# Reshaping a minibinder for the surface protein PspC

The surface our binder covered was a patch of short strands and loops, rich in aromatic rings, with tryptophans and a tyrosine lying among glutamines and lysines. It belonged to the surface protein PspC of Neobacillus vireti.

Here is the target, which may be a single domain of that protein: MLENAWVQDKNVWYYLDKSGKMLENGWVQYKNAWYYLGKSGKMLENSWVQYKNKWYYLKNDGTMAVNTTVQGYKVGADGAWIK

And here is the starting binder, a helical design of 74 residues: DVNVEEDAAALANEGELSVEETRRLVRRAAPYFTRRDRRRIRRAFRRFERRGGTDVERFRQDLVPVFLSAAARQ

Every structure was computed, and so was every verdict on whether a mutation helped, hurt or left binding alone; nothing was measured.

In the starting model, the binder's first helix laid E5, A8, A9 and A12 against the target's W55. Its fourth helix spread V64, P65, L68 and A72 across the target's W48, W55, Y73 and W81. Each step made one mutation in the running best, and only an improvement was carried forward.

## Step 1: A8I

So, the A8I variant versus the running best: the variant was predicted to bind far more weakly. A8, in the first helix, had rested its methyl group on the target's W55. With isoleucine, the binder could not be placed reliably, so we had no new contacts to read. Perhaps a branched side chain needed more room than the ring allowed. Alanine stayed.

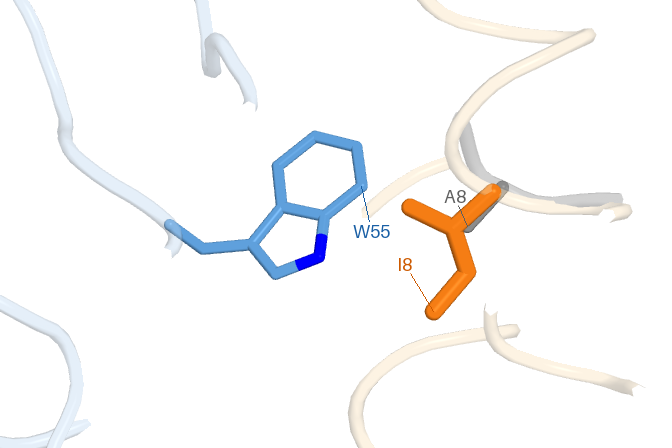
A8I is shown beside the target's W55, with the old side chain in gray, the new one in orange and the target in blue. In every panel, a dashed line is a polar contact in that particular model; a bond that most other predictions lack is treated as absent in the text.

## Step 2: E5Y

After E5Y, the predicted affinity for the target was lower. This first-helix glutamate had lain against the target's W55, hydrogen-bonded to it, and formed a salt bridge with the target's K83. Tyrosine kept both interactions with W55 and added a hydrogen bond to the target's Q50, but it had no charge to offer the lysine. The salt bridge was probably worth more than the new bond.

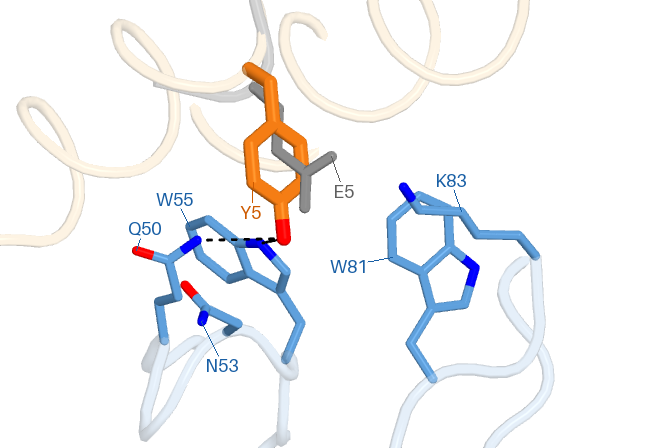
E5Y is shown with the target's Q50, W55 and K83.

## Step 3: S69V

S69V, applied to this binder, yielded a looser binder in the prediction. The backbone of S69, in the fourth helix, had hydrogen-bonded to the target's Y73. Valine leaned on that ring instead, and the binder's E5 lost its packing against the target's W55. A greasy contact was apparently a poor trade for the hydrogen bond.

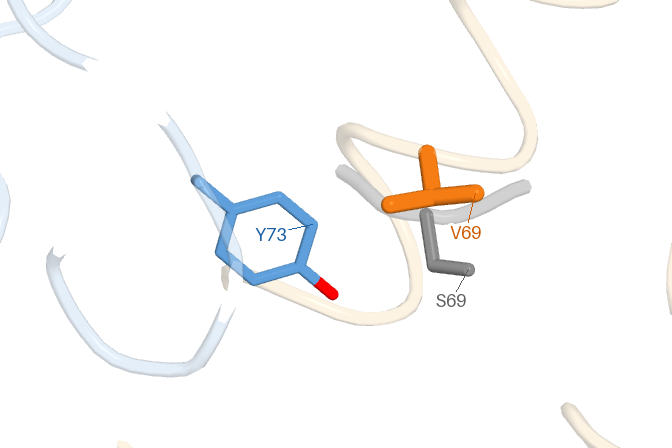
S69V appears next to the target's Y73.

## Step 4: R40N

The R40N variant versus the running best: the two were expected to bind about equally. R40, in the third helix, had only grazed the target's Y73, and the shorter, neutral asparagine made no lasting contact. There seemed to be little to lose here, and with nothing gained, arginine remained.

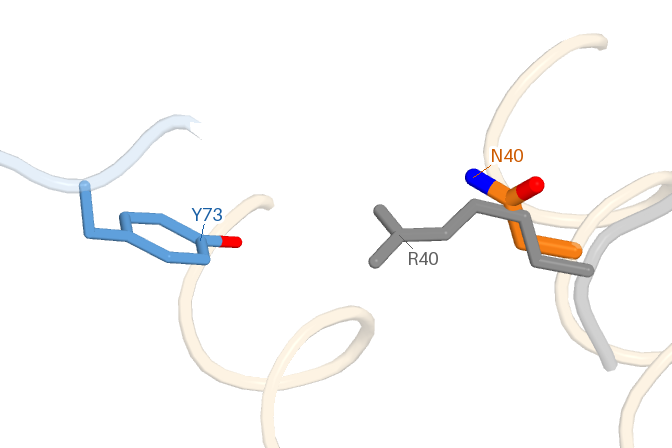
R40N is drawn with the target's Y73.

## Step 5: A8G

After A8G, the computed affinity was far lower. Glycine removed the methyl group that had touched the target's W55, and no trustworthy bound arrangement emerged. Glycine also tends to loosen helices. Taken together with isoleucine, this suggested that position 8 needed a side chain, but a small one that suited a helix.

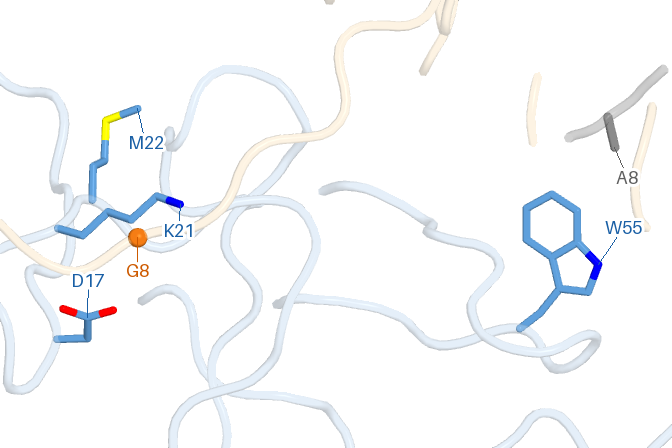
The A8G variant is laid onto the earlier design's pose, near the target's D17, K21, M22 and W55.

## Step 6: A72T

A72T yielded a binder predicted to hold the target more tightly, and it became the running best. Near the end of the fourth helix, alanine and threonine both sat against the target's W81. The larger threonine may have covered that ring more fully. Elsewhere, the binder's P65 stopped packing against the target's Y73, so the contacts alone did not explain the gain.

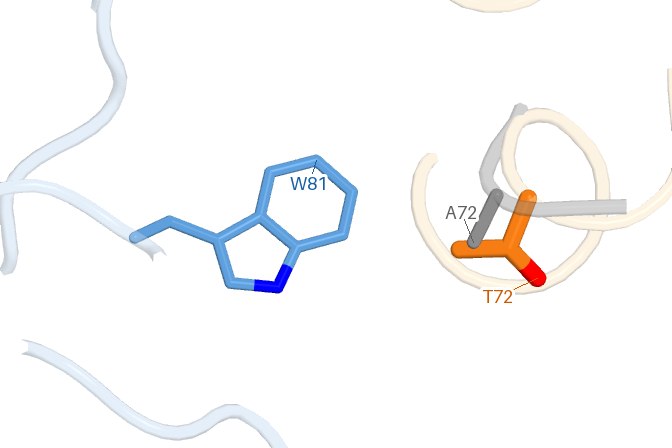
A72T is shown against the target's W81.

## Step 7: V56L

So, the V56L variant versus the running best, which now carried T72: predicted binding was about the same. Neither valine nor leucine kept up any contact with the target from this fourth-helix position. The slightly longer hydrophobic side chain seemed to be tolerated, but it was not carried forward.

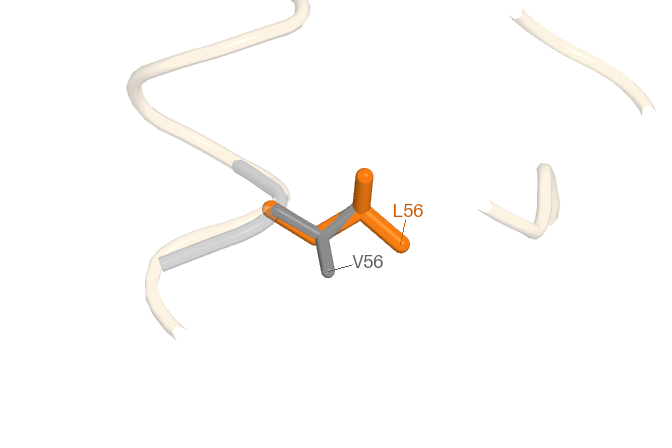
V56L is shown with no target residue close enough to draw.

## Step 8: P65Y

After P65Y, the modelled affinity fell sharply. P65, in the fourth helix, had nestled against the target's Q71 while its backbone hydrogen-bonded to the target's Y73. Tyrosine preserved both and added packing against Y73, so the contacts gave no reason for the drop. Possibly proline's compact ring set a local helix shape that a large aromatic could not reproduce.

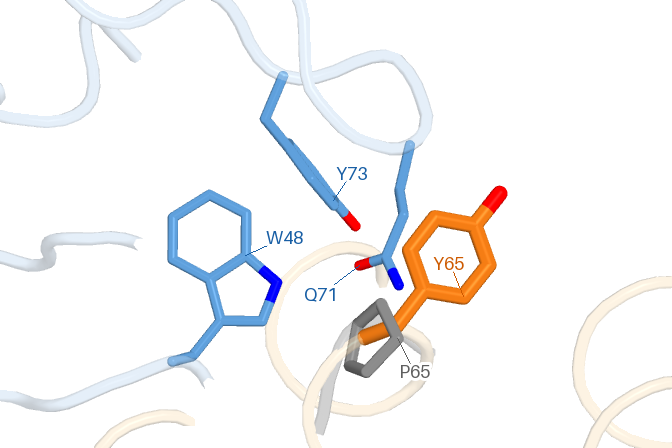
P65Y appears among the target's W48, Q71 and Y73.

## Step 9: L25I

L25I, applied to the running best, gave a binder expected to hold more loosely. This position lay in the second helix, and neither residue had a stable contact with the target, so the interface offered no explanation. Isoleucine branches closer to the backbone than leucine does, which may have disturbed the binder's own packing.

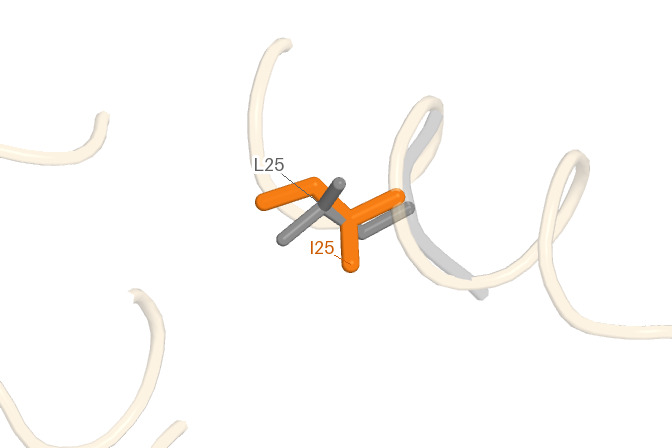
L25I is drawn without any target residue nearby.

## Step 10: V64F

The V64F variant versus the running best: the variant was predicted to bind much more weakly. From the fourth helix, V64 had touched both W48 and W55 of the target. With phenylalanine, the binder found no dependable placement. An aromatic ring can pair well with tryptophan, but this space was probably too tight for one.

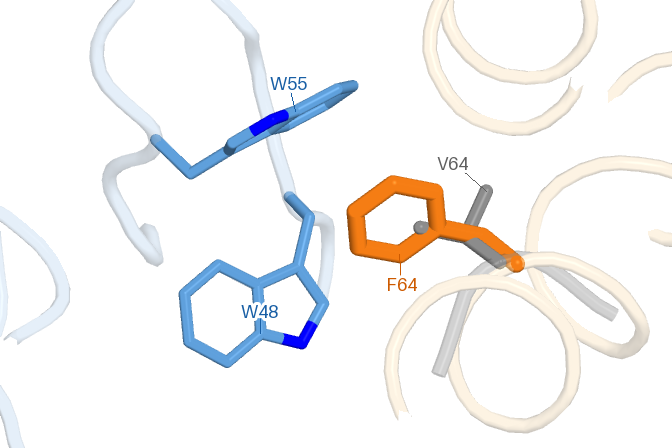
V64F is shown with the target's W48 and W55.

## Step 11: A12I

After A12I, the expected affinity was much lower. A12, in the first helix, had lain on the target's W55, and isoleucine reached both that ring and the target's V49. Meanwhile, the binder's loop residue E14 lost its hydrogen bonds to the target's K39 backbone and to the backbone and side chain of S40. The extra bulk may have pushed this end of the helix out of position.

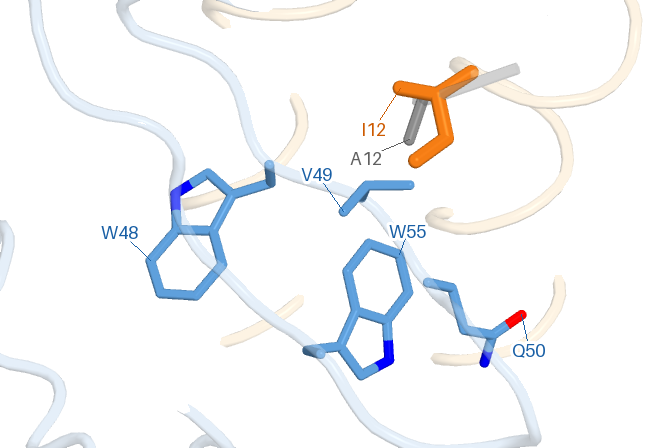
A12I appears beside the target's W48, V49, Q50 and W55.

## Step 12: L68F

L68F produced a looser binder, as computed. L68 sat in the fourth helix at the heart of the interface, touching the target's W48, W55, Y73 and W81. Phenylalanine reached the same rings, but the binder's V64 lost contact with W55. The flat, rigid ring presumably fitted less neatly than leucine and lifted its neighbour away.

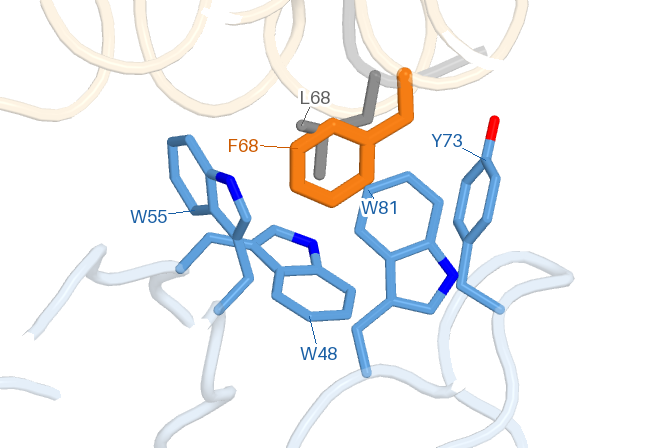
L68F is shown among the target's W48, W55, Y73 and W81.

## Step 13: P65T

So, P65T versus the running best: the variant was predicted to be weaker. Threonine retained the backbone hydrogen bond to the target's Y73 but gave up proline's packing against the target's Q71. Since tyrosine had kept that packing and suffered a larger drop, proline's particular shape seemed to matter more than any single contact.

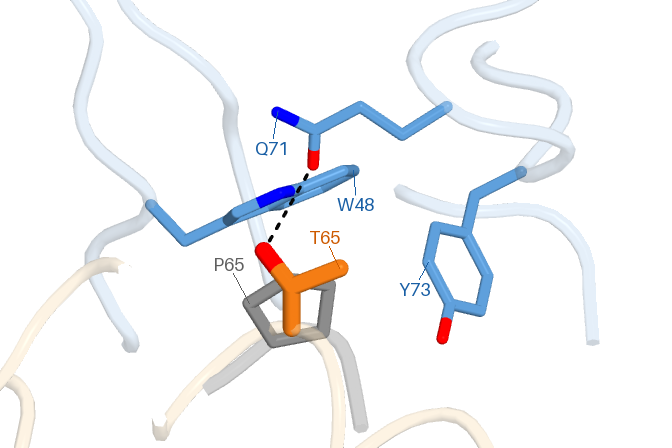
P65T is drawn with the target's W48, Q71 and Y73.

## Step 14: D7L

After D7L, the predicted affinity was higher, and L7 joined T72 in the running best. Neither aspartate nor leucine made a persistent target contact from this first-helix position, yet the binder residues around it rearranged. E5 gained a hydrogen bond to the target's Q50, and N13 gained one to the Q50 backbone. E14 exchanged its hydrogen bonds to the target's K39 and S40 for a salt bridge with K39.

How could a residue help without touching the target? Leucine favors a helix much more than aspartate does, and it removed a negative charge from an acidic stretch. It may therefore have steadied the helix that presented those other side chains.

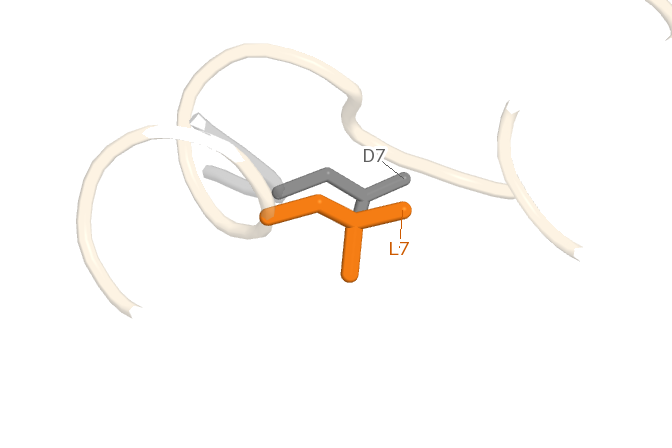
D7L is shown with no target residue within drawing range.

## Step 15: T72A

T72A, applied to this binder, loosened its predicted hold on the target. The restored alanine still touched the target's W81, as threonine had. Farther off, the binder's E5 lost its hydrogen bond to the target's Q50, A9 lost its packing on that same glutamine, and E14 lost its salt bridge to the target's K39. Threonine had now come out ahead both with and without L7, perhaps by influencing how the whole binder sat, and it stayed.

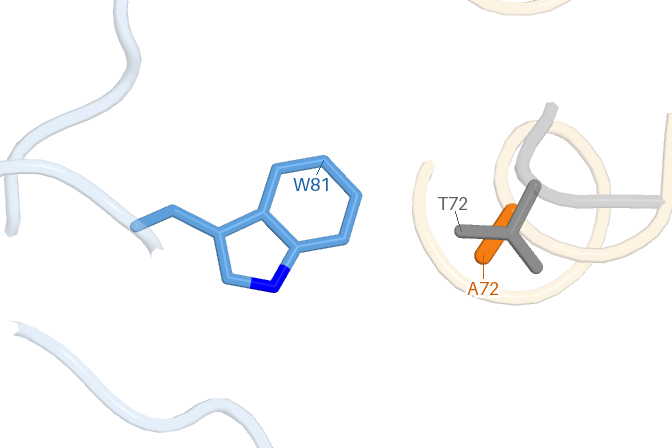
T72A appears next to the target's W81.

## Step 16: Q61E

The Q61E variant versus the running best: the variant was computed to bind far more weakly. Q61, in the fourth helix, had rested on the target's S47 and hydrogen-bonded to the backbone of W48. Glutamate kept the packing but lost the bond, and the binder's L68 came away from the target's W81. The two side chains are nearly the same shape, but glutamine's amide can donate a hydrogen bond and a charged carboxylate cannot. That was the likely cause.

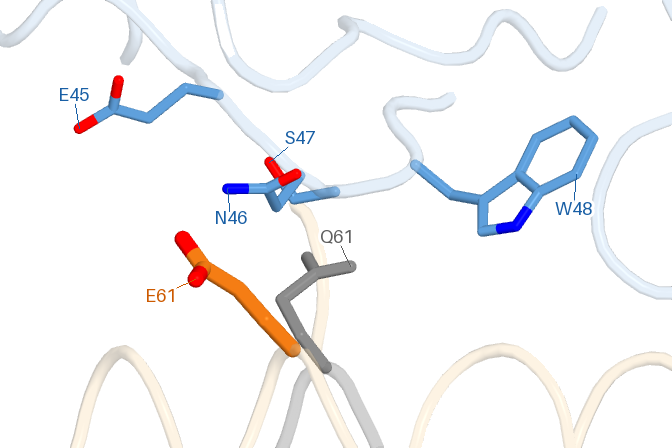
Q61E is shown alongside the target's E45, N46, S47 and W48.

## Step 17: N13L

After N13L, the modelled affinity was lower. N13, in the first helix, had hydrogen-bonded to the backbone of the target's Q50, whereas leucine found no lasting partner. The binder's E5 and A9 also let go of Q50, and E14 traded its salt bridge for its earlier hydrogen bonds. The asparagine's amide appeared to help secure the arrangement seen after D7L, and N13 was retained.

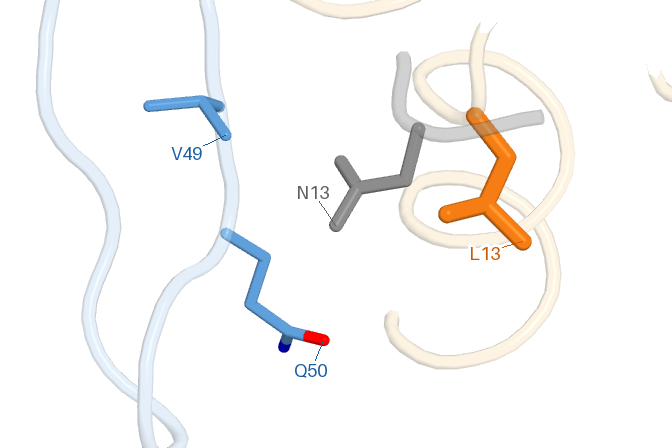
N13L is drawn beside the target's V49 and Q50.

## The D7L/A72T design

The best design overall carried D7L/A72T and was predicted to bind far better than the starting binder, with a confidently modelled interface.

Its sequence was: DVNVEELAAALANEGELSVEETRRLVRRAAPYFTRRDRRRIRRAFRRFERRGGTDVERFRQDLVPVFLSAATRQ

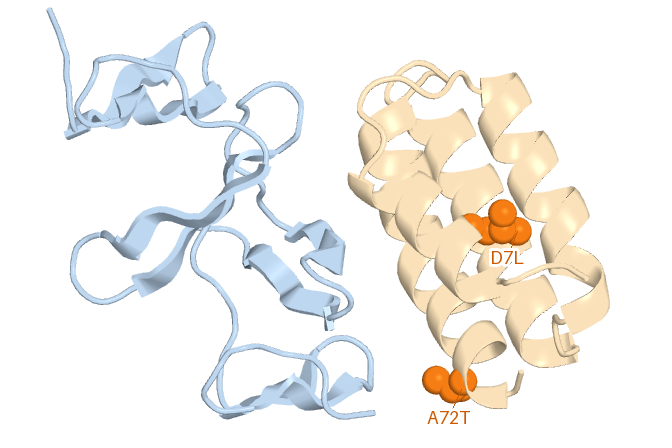
The whole final complex is shown with the target in pale blue, the binder in pale orange, and the side chains changed by D7L/A72T as orange spheres.

## What this target wanted from a binder

The predictions favored compact side chains against the target's aromatic rings. The binder's A8, A9 and A12 lay on W55, V64 spanned W48 and W55, and L68 met W55, Y73 and W81. Added bulk at binder positions 8, 12, 64 and 68 was disfavored, as was glycine at 8. Position 72, against the target's W81, did reward a modest increase from alanine to threonine. Proline at 65 and serine at 69, both offering backbone hydrogen bonds to the target's Y73, outperformed their replacements.

Around that core, the predictions favored specific polar partners: amides at binder positions 61 and 13 for the target's backbone at W48 and Q50, and glutamate at 5 for its K83. The binder's E14 and E57 paired with the target's K39 and K42, and R58 bonded to its N46 backbone, though these positions were never mutated. Away from the contact surface, leucine was preferred to aspartate at 7 and to isoleucine at 25. Above all, the predictions argued against crowding the tryptophans, stripping the methyl from position 8, putting a large ring in place of the proline, or turning the glutamine at 61 into an acid.